The target is CDP-glycerol:poly(glycerophosphate) glycerophosphotransferase from Bacilli.

Target sequence: MIEHSIYTTFKLLSKLPNKNLIYFESFHGKQYSDNPKALYEYLTEHSDAQLIWGVKKGYEHIFQQHNVPYVTKFSMKWFLAMPRAKAWVINTRTPDWLYKSPRTTYLQTWHGTPLKKIGLDISNVKMLGKILKITKMALKKKANVGISSVT

Starting minibinder: MDEFEKIIKERDEDLKELEKIHSPEEMEFIRKVADQIEERTKNNPELMKQGFDYLFSVARLAAILKNQ

Folding the sequences together gives this model.
């Protein structure tokens, strides 16, 4: 079965060391859009990871027009990238037969604005920024405690 | 198992995993948003699950970025 062959191939390739690479996919590879696009665009300015999109065959022109790095799904380059990514940022369900390494973090973003529908007007980019800001503030407090004890 | 009970159990499992990779200060923010999601979605289990997935995905991405 072709699905079992893909599962086995992903499992074998995932045994290689993870790349510093984050894989993005919206709507089964048909769009450059939605929550994965917002996170991708943020990460181009805030991460040193390789950022690459999975694209359904026949939809590559959309990504070429945006000058966005991509691999065509089920191509050799896709098999060399997705199984070894440190994270998958995807807004649809992945099939059960698509093996994920325990070293790969699956980020299910869903589509649309789930928090806005419930009255929480905070985007994924804003939440990400707030968490990272808390990290920086905690580190500054620890350093300032050491400084303030002088004299 | 009740649909809400299953979602809450999954939430608790996700929070436990996140505690291993985030500081108490970061977890305070994550829990605060999770509590708001639960409160506002008590009548909609599908939206509650989507809200948690959305939040916890961002929290996991933040942890990845802290380690680069």
């Amino acid at each position: 079965m072709i699905e079992h062959s893909i599962y086995t191939t992903f499992k074998l390739l995932s045994k290689l060391p993870n790349k510093n690479l984050i894989y993005f996919e919206s709507f089964h590879g048909k769009q450059y859009s939605d929550n994965p696009k917002a996170l991708y665009e943020y990460l181009t300015e805030h991460s040193d990871a390789q950022l690459i999109w999975g694209v359904k065959k026949g939809y590559e022109h959309i990504f070429q027009q945006h000058n966005v790095p991509y691999v065509t799904k089920f191509s050799m380059k896709w098999f060399l990238a997705m199984p070894r990514a440190k994270a998958w940022v995807i807004n649809t369900r992945t099939p059960d037969w698509l093996y994920k390494s325990p070293r790969t973090t699956y980020l299910q973003t869903w589509h649309g604005t789930p928090l806005k529908k419930i009255g929480l007007d905070i985007s994924n980019v804003k939440m990400l920024g707030k968490i990272l800001k808390i990290t920086k503030m905690a580190l500054k407090k620890k350093a300032n405690v050491g400084i303030s004890s002088v004299t | 198992m009740d649909e809400f009970e299953k979602i809450i159990k999954e939430r608790d499992e996700d929070l436990k995993e996140l505690e291993k990779i985030h500081s108490p200060e970061e977890m305070e923010f994550i829990r605060k948003v999770a509590d708001q999601i639960e409160e506002r979605t008590k009548n909609n289990p599908e939206l509650m699950k989507q809200g948690f997935d959305y939040l916890f995905s961002v929290a996991r991405l933040a942890a990845i970025l802290k380690n680069q």

All structures and binding effects here are computed predictions, not measurements.

## Variant 1: E25W, E26M

After E25W and E26M, predicted affinity is far lower. In binder helix 2, E25 only grazes target I134, while E26 rests against target I134 and T135 and hydrogen-bonds to T135. The variant has no reliable modelled pose, so neither edit can be singled out. The starting design remains the current lead.

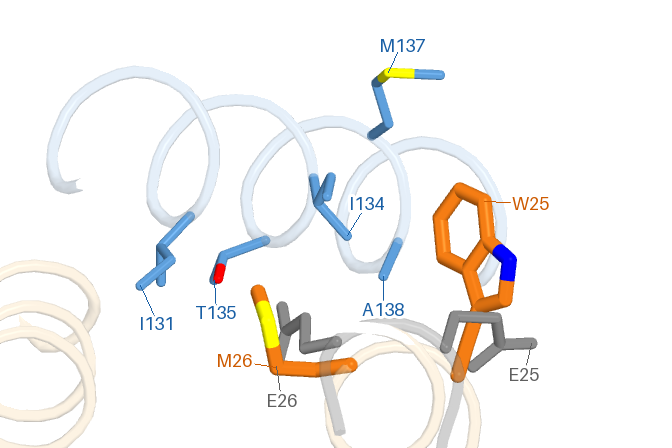
E25W and E26M near target I134, T135 and A138, with old side chains gray, new ones orange and target residues blue. Only one of the repeated predictions is pictured each time, with dashes for its possible hydrogen bonds; the text goes by what most predictions agree on, which may be fewer bonds.

## Variant 2: R40I, A62V

R40I with A62V, against the current lead: predicted binding is worse. Binder R40, in helix 2, hydrogen-bonds to the backbone of target I118 and G119, and binder A62, in helix 3, touches target I131. An isoleucine side chain cannot make those bonds, a plausible cost, but the new pose is uncertain and A62V may contribute.

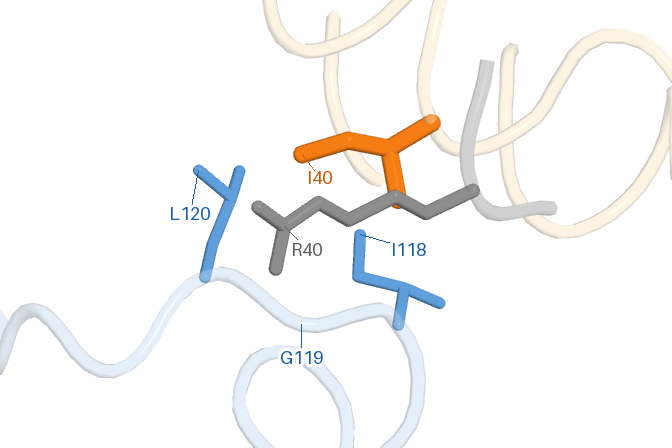
R40I beside target I118, G119 and L120.

## Variant 3: A59I

With A59I, the binder ends up binding worse in the prediction. Binder A59, in helix 3, only brushes target I131. There may be no room for a larger, branched side chain, though without a dependable pose this is only an inference.

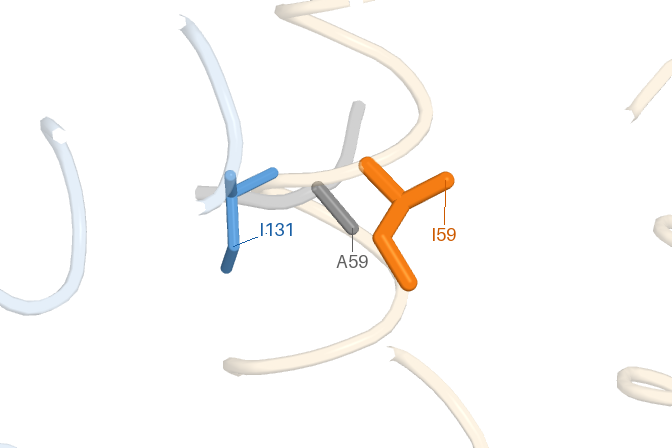
A59I beside target I131.

## Variant 4: R40W

Relative to the current lead, R40W gives a far poorer predicted binder. Arginine lies along target I118 and L120 while its tip reaches the backbone. The variant cannot be placed confidently, but a rigid, bulky indole probably cannot reproduce that combination of reach and hydrogen bonding.

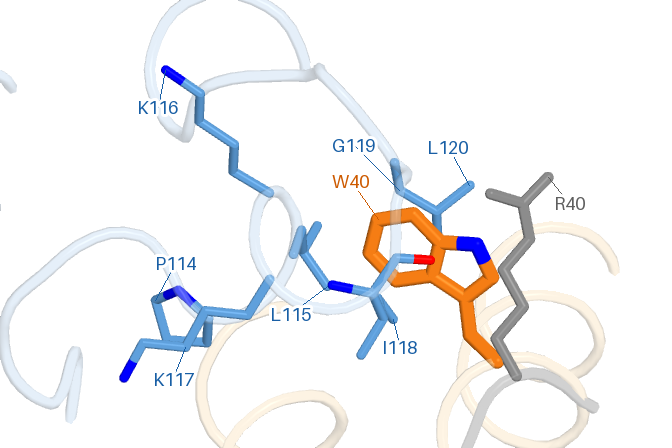
R40W, laid onto the earlier design's pose, near target I118, G119 and L120.

## Variant 5: F29R, Y54T

F29R and Y54T are predicted to make the binder stick less tightly. Binder F29, in helix 2, covers target K130, I131 and I134. Binder Y54, in helix 3, contacts target T109, P114, L115, N124 and M127. Removing both rings probably sacrifices nonpolar packing, although the new contacts are unresolved.

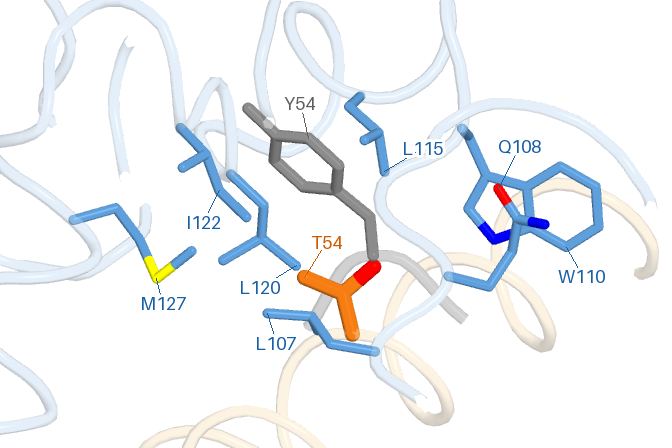
Y54T among target L107, W110, L115 and M127.

## Variant 6: E26L, Q36F, S57I

After E26L, Q36F and S57I, computed affinity is lower. In the current lead, Q36 touches target L120, E26 hydrogen-bonds to target T135, and S57 bonds to the backbone of target Q108. Making all three hydrophobic yields no trustworthy pose, so the cause stays open.

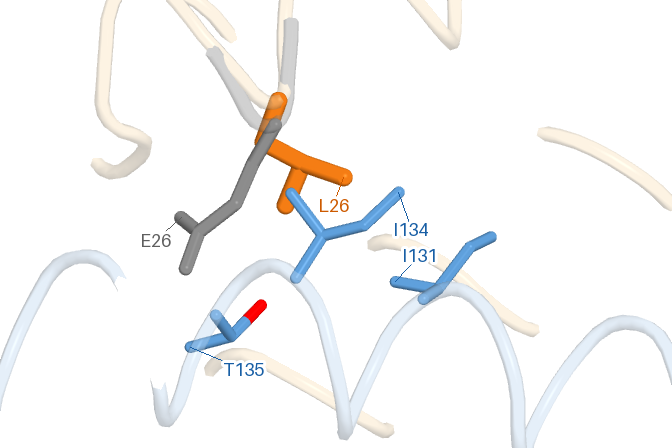
E26L near target I131, I134 and T135.

## Variant 7: G51A, L65V

G51A with L65V, against the current lead: predicted binding is better. Both sit in binder helix 3. V65 keeps leucine's contacts with target L43 and L132 but drops L128. A51 only skims target P114 and L115, though alanine may steady the helix better than glycine.

Nearby, binder Q50 gains target P114, and binder Y54 gains target L107 and T113. Neither edit is isolated, and both are carried forward.

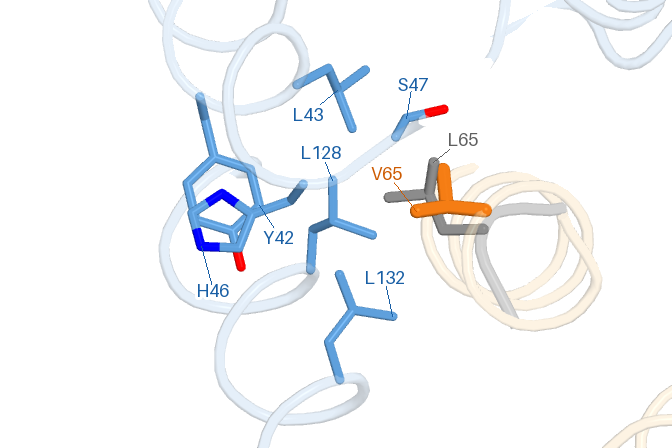
L65V among target L43, S47, L128 and L132.

## Variant 8: F29Y, V58M

With F29Y and V58M, the design ends up with better modelled binding. Binder Y29 keeps a ring on target K130, I131 and I134, while giving up I122 and M127. In helix 3, binder M58 retains target L107, L128 and M127 and also reaches N124, perhaps because it is longer and more flexible than valine.

Binder V33 and L55 pick up target I122 and M127, respectively, while binder Y54 loses its hydrogen bonding to target N124. This variant becomes the current lead.

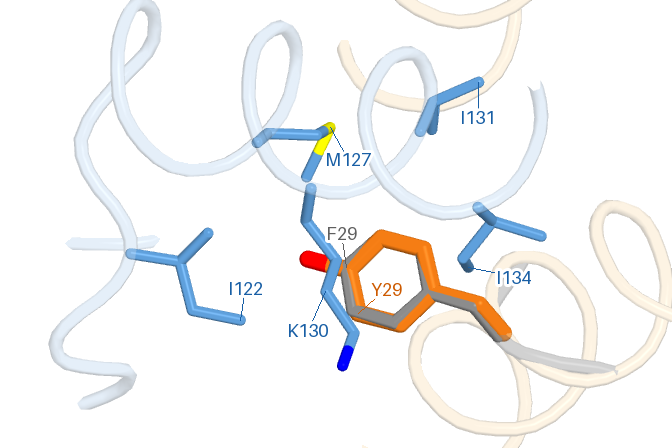
F29Y beside target K130, I131 and I134.

## Variant 9: A51E, S57G

Relative to the current lead, A51E and S57G make a poorer predicted binder. Binder E51 brings a charge against nonpolar target L115. Binder G57 lacks serine's hydrogen bond to the backbone of target Y106 and may loosen the helix. Binder I37 also loses target L115 and I118. Either edit could be responsible.

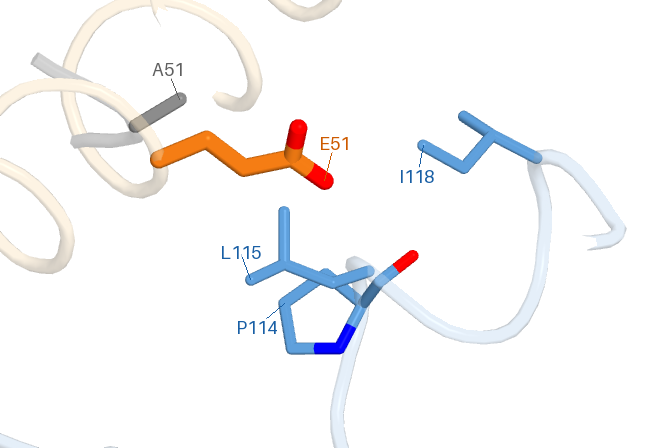
A51E near target P114, L115 and I118.

## Variant 10: R40K, S57A

Put simply, R40K and S57A are expected to loosen the binder's grip. Binder K40 still lies against target I118 and L120, and binder A57 against target L107, but neither hydrogen-bonds to the target backbone. This suggests that those bonds matter, although some packing elsewhere also disappears.

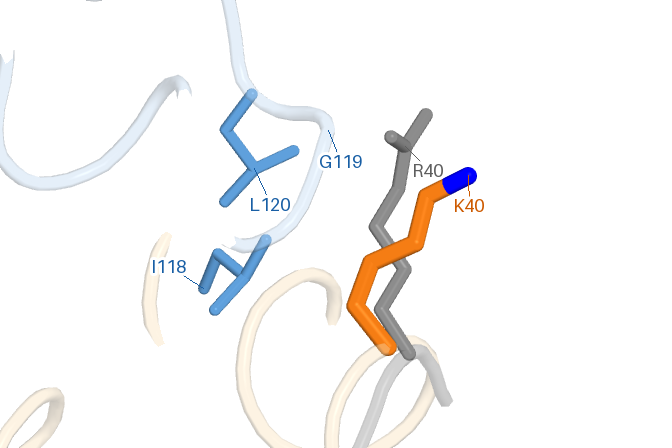
R40K beside target I118, G119 and L120.

## Variant 11: Y29I, Q50E, V65L

After Y29I, Q50E and V65L, predicted affinity is far lower. Binder I29 holds target I134 but loses K130 and I131. Binder E50 trades contact with target P114 for a salt bridge to K117, and binder L65 regains target L128. The missing ring is a plausible cause, but it is not tested alone, and the added contacts do not rescue the variant.

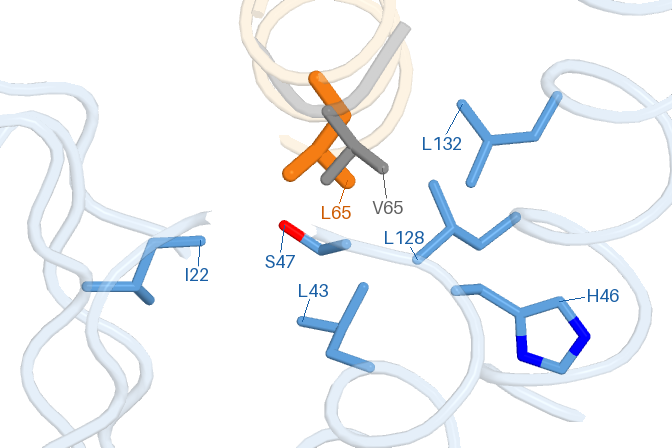
V65L among target L43, L128 and L132.

## Variant 12: I21V, E38Q, M58L

I21V, E38Q and M58L, against the current lead: predicted binding is about equal. Binder positions 21, in helix 1, and 38, in helix 2, make no lasting target contact before or after. Binder L58 keeps target L107, N124 and M127 but loses L128, so leucine appears tolerable. The edits are not carried forward.

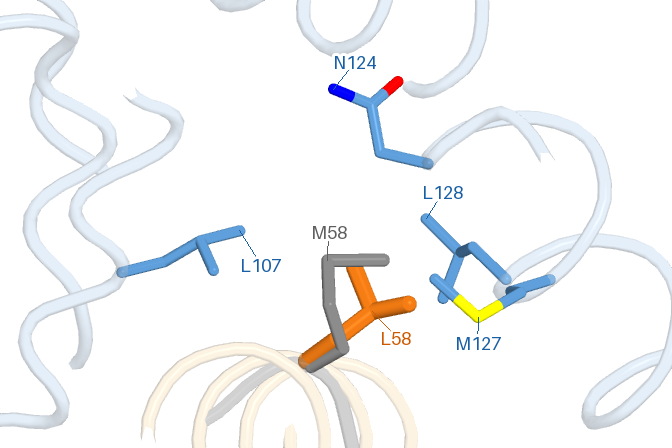
M58L among target L107, N124, M127 and L128.

## Variant 13: D2S, I21V, T41S

With D2S, I21V and T41S, the binder is computed to bind better. Binder positions 2, in a loop, and 21 still have no persistent target contact. In helix 2, binder S41 only grazes target I118, which threonine packed against, and binder L47 gains target P114. These contacts do not clearly explain the gain. All three edits join the current lead.

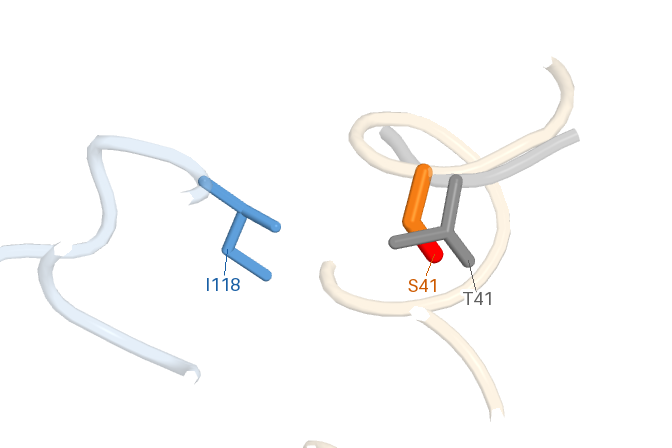
T41S beside target I118.

## Variant 14: E26R

Relative to the current lead, E26R makes a far poorer binder in the model. Binder R26 touches target I131 and I134 but loses both packing and hydrogen bonding with T135. Binder V33 also loses target I122. A long, positive side chain may suit this largely nonpolar stretch of target helix poorly.

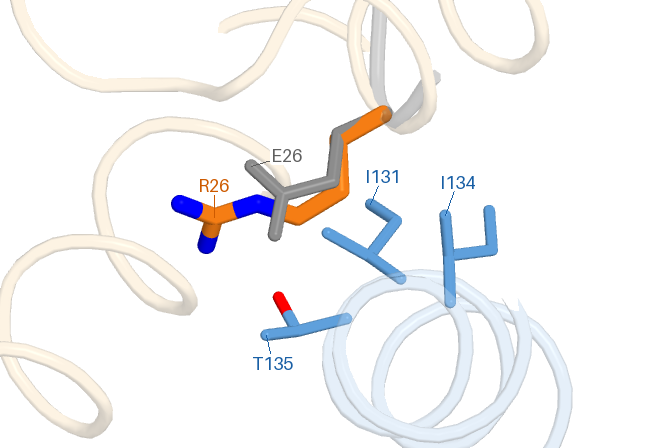
E26R near target I131, I134 and T135.

## Variant 15: Y29I, M58I, I64L

Y29I, M58I and I64L are predicted to make the binder stick far less tightly. Binder I29 again loses target K130 and I131. Binder I58 keeps methionine's partners, while binder L64, in helix 3, has only glancing contact with target K86, where isoleucine packed. Y29I now appears in two large losses, which points toward the ring without isolating it.

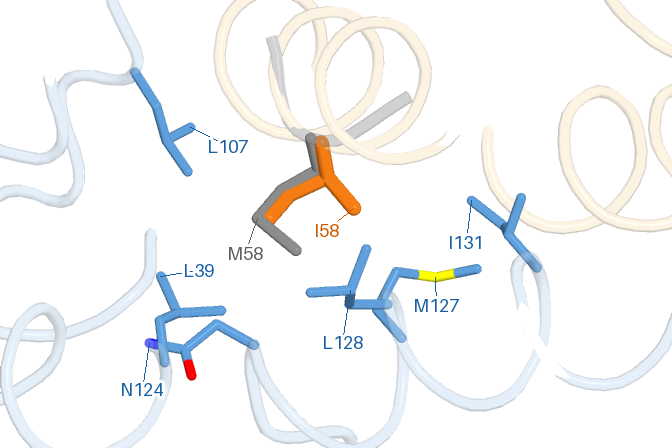
M58I among target L107, N124, M127 and L128.

## Variant 16: E26P

After E26P, predicted affinity is higher. Binder P26 keeps target I134 and gives up T135, so that hydrogen bond is dispensable. Binder E25 now meets target A138, and binder I30 meets target I131. Compact, rigid proline may shape the early part of helix 2 so that its neighbours settle against the target, which methionine, leucine and arginine may not do. The edit is kept.

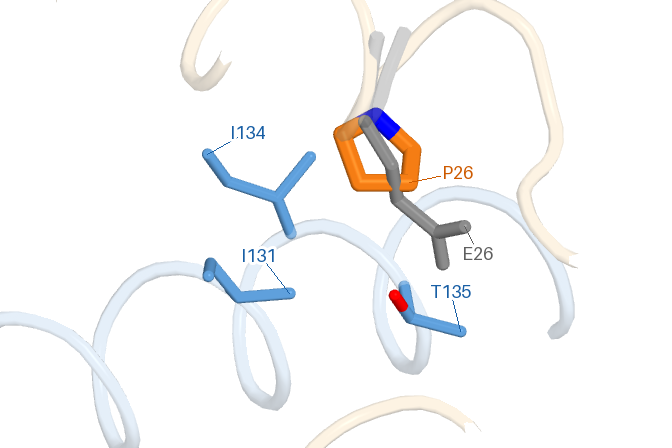
E26P near target I131, I134 and T135.

## Final design

Variant 16 is the best overall, with a confidently modelled interface and far better predicted binding than the start. It carries D2S, I21V, E26P, F29Y, T41S, G51A, V58M and L65V.

Final sequence: MSEFEKIIKERDEDLKELEKVHSPEPMEYIRKVADQIEERSKNNPELMKQAFDYLFSMARLAAIVKNQ

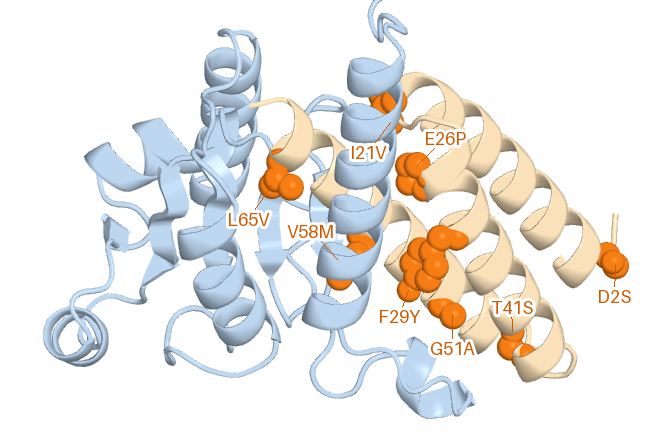
The final complex, with the target pale blue, the binder pale orange and side chains that differ from the start as orange spheres.

## What the target wants

The predictions favor a mostly nonpolar face on binder helices 2 and 3, supported by hydrogen bonds to the target backbone. Single edits give the clearest evidence, supporting proline at binder position 26, against target I134, and arginine at position 40, against the target's I118 to L120 segment.

Combined edits suggest further binder preferences: aromatic rings at 29, over target K130, I131 and I134, and at 54, beside target P114 and L115; serine at 57, for the backbone of target Y106; and methionine or leucine at 58, against target L107 and M127. Alanine at 51 and valine at 65 are favored as a pair.

On the binder, the predictions argue against arginine at 26, tryptophan at 40 and isoleucine at 59. Less certainly, they disfavor removing either ring or the hydrogen-bonding groups at 40 and 57. Extra hydrophobic bulk alone is not a dependable route to tighter predicted binding.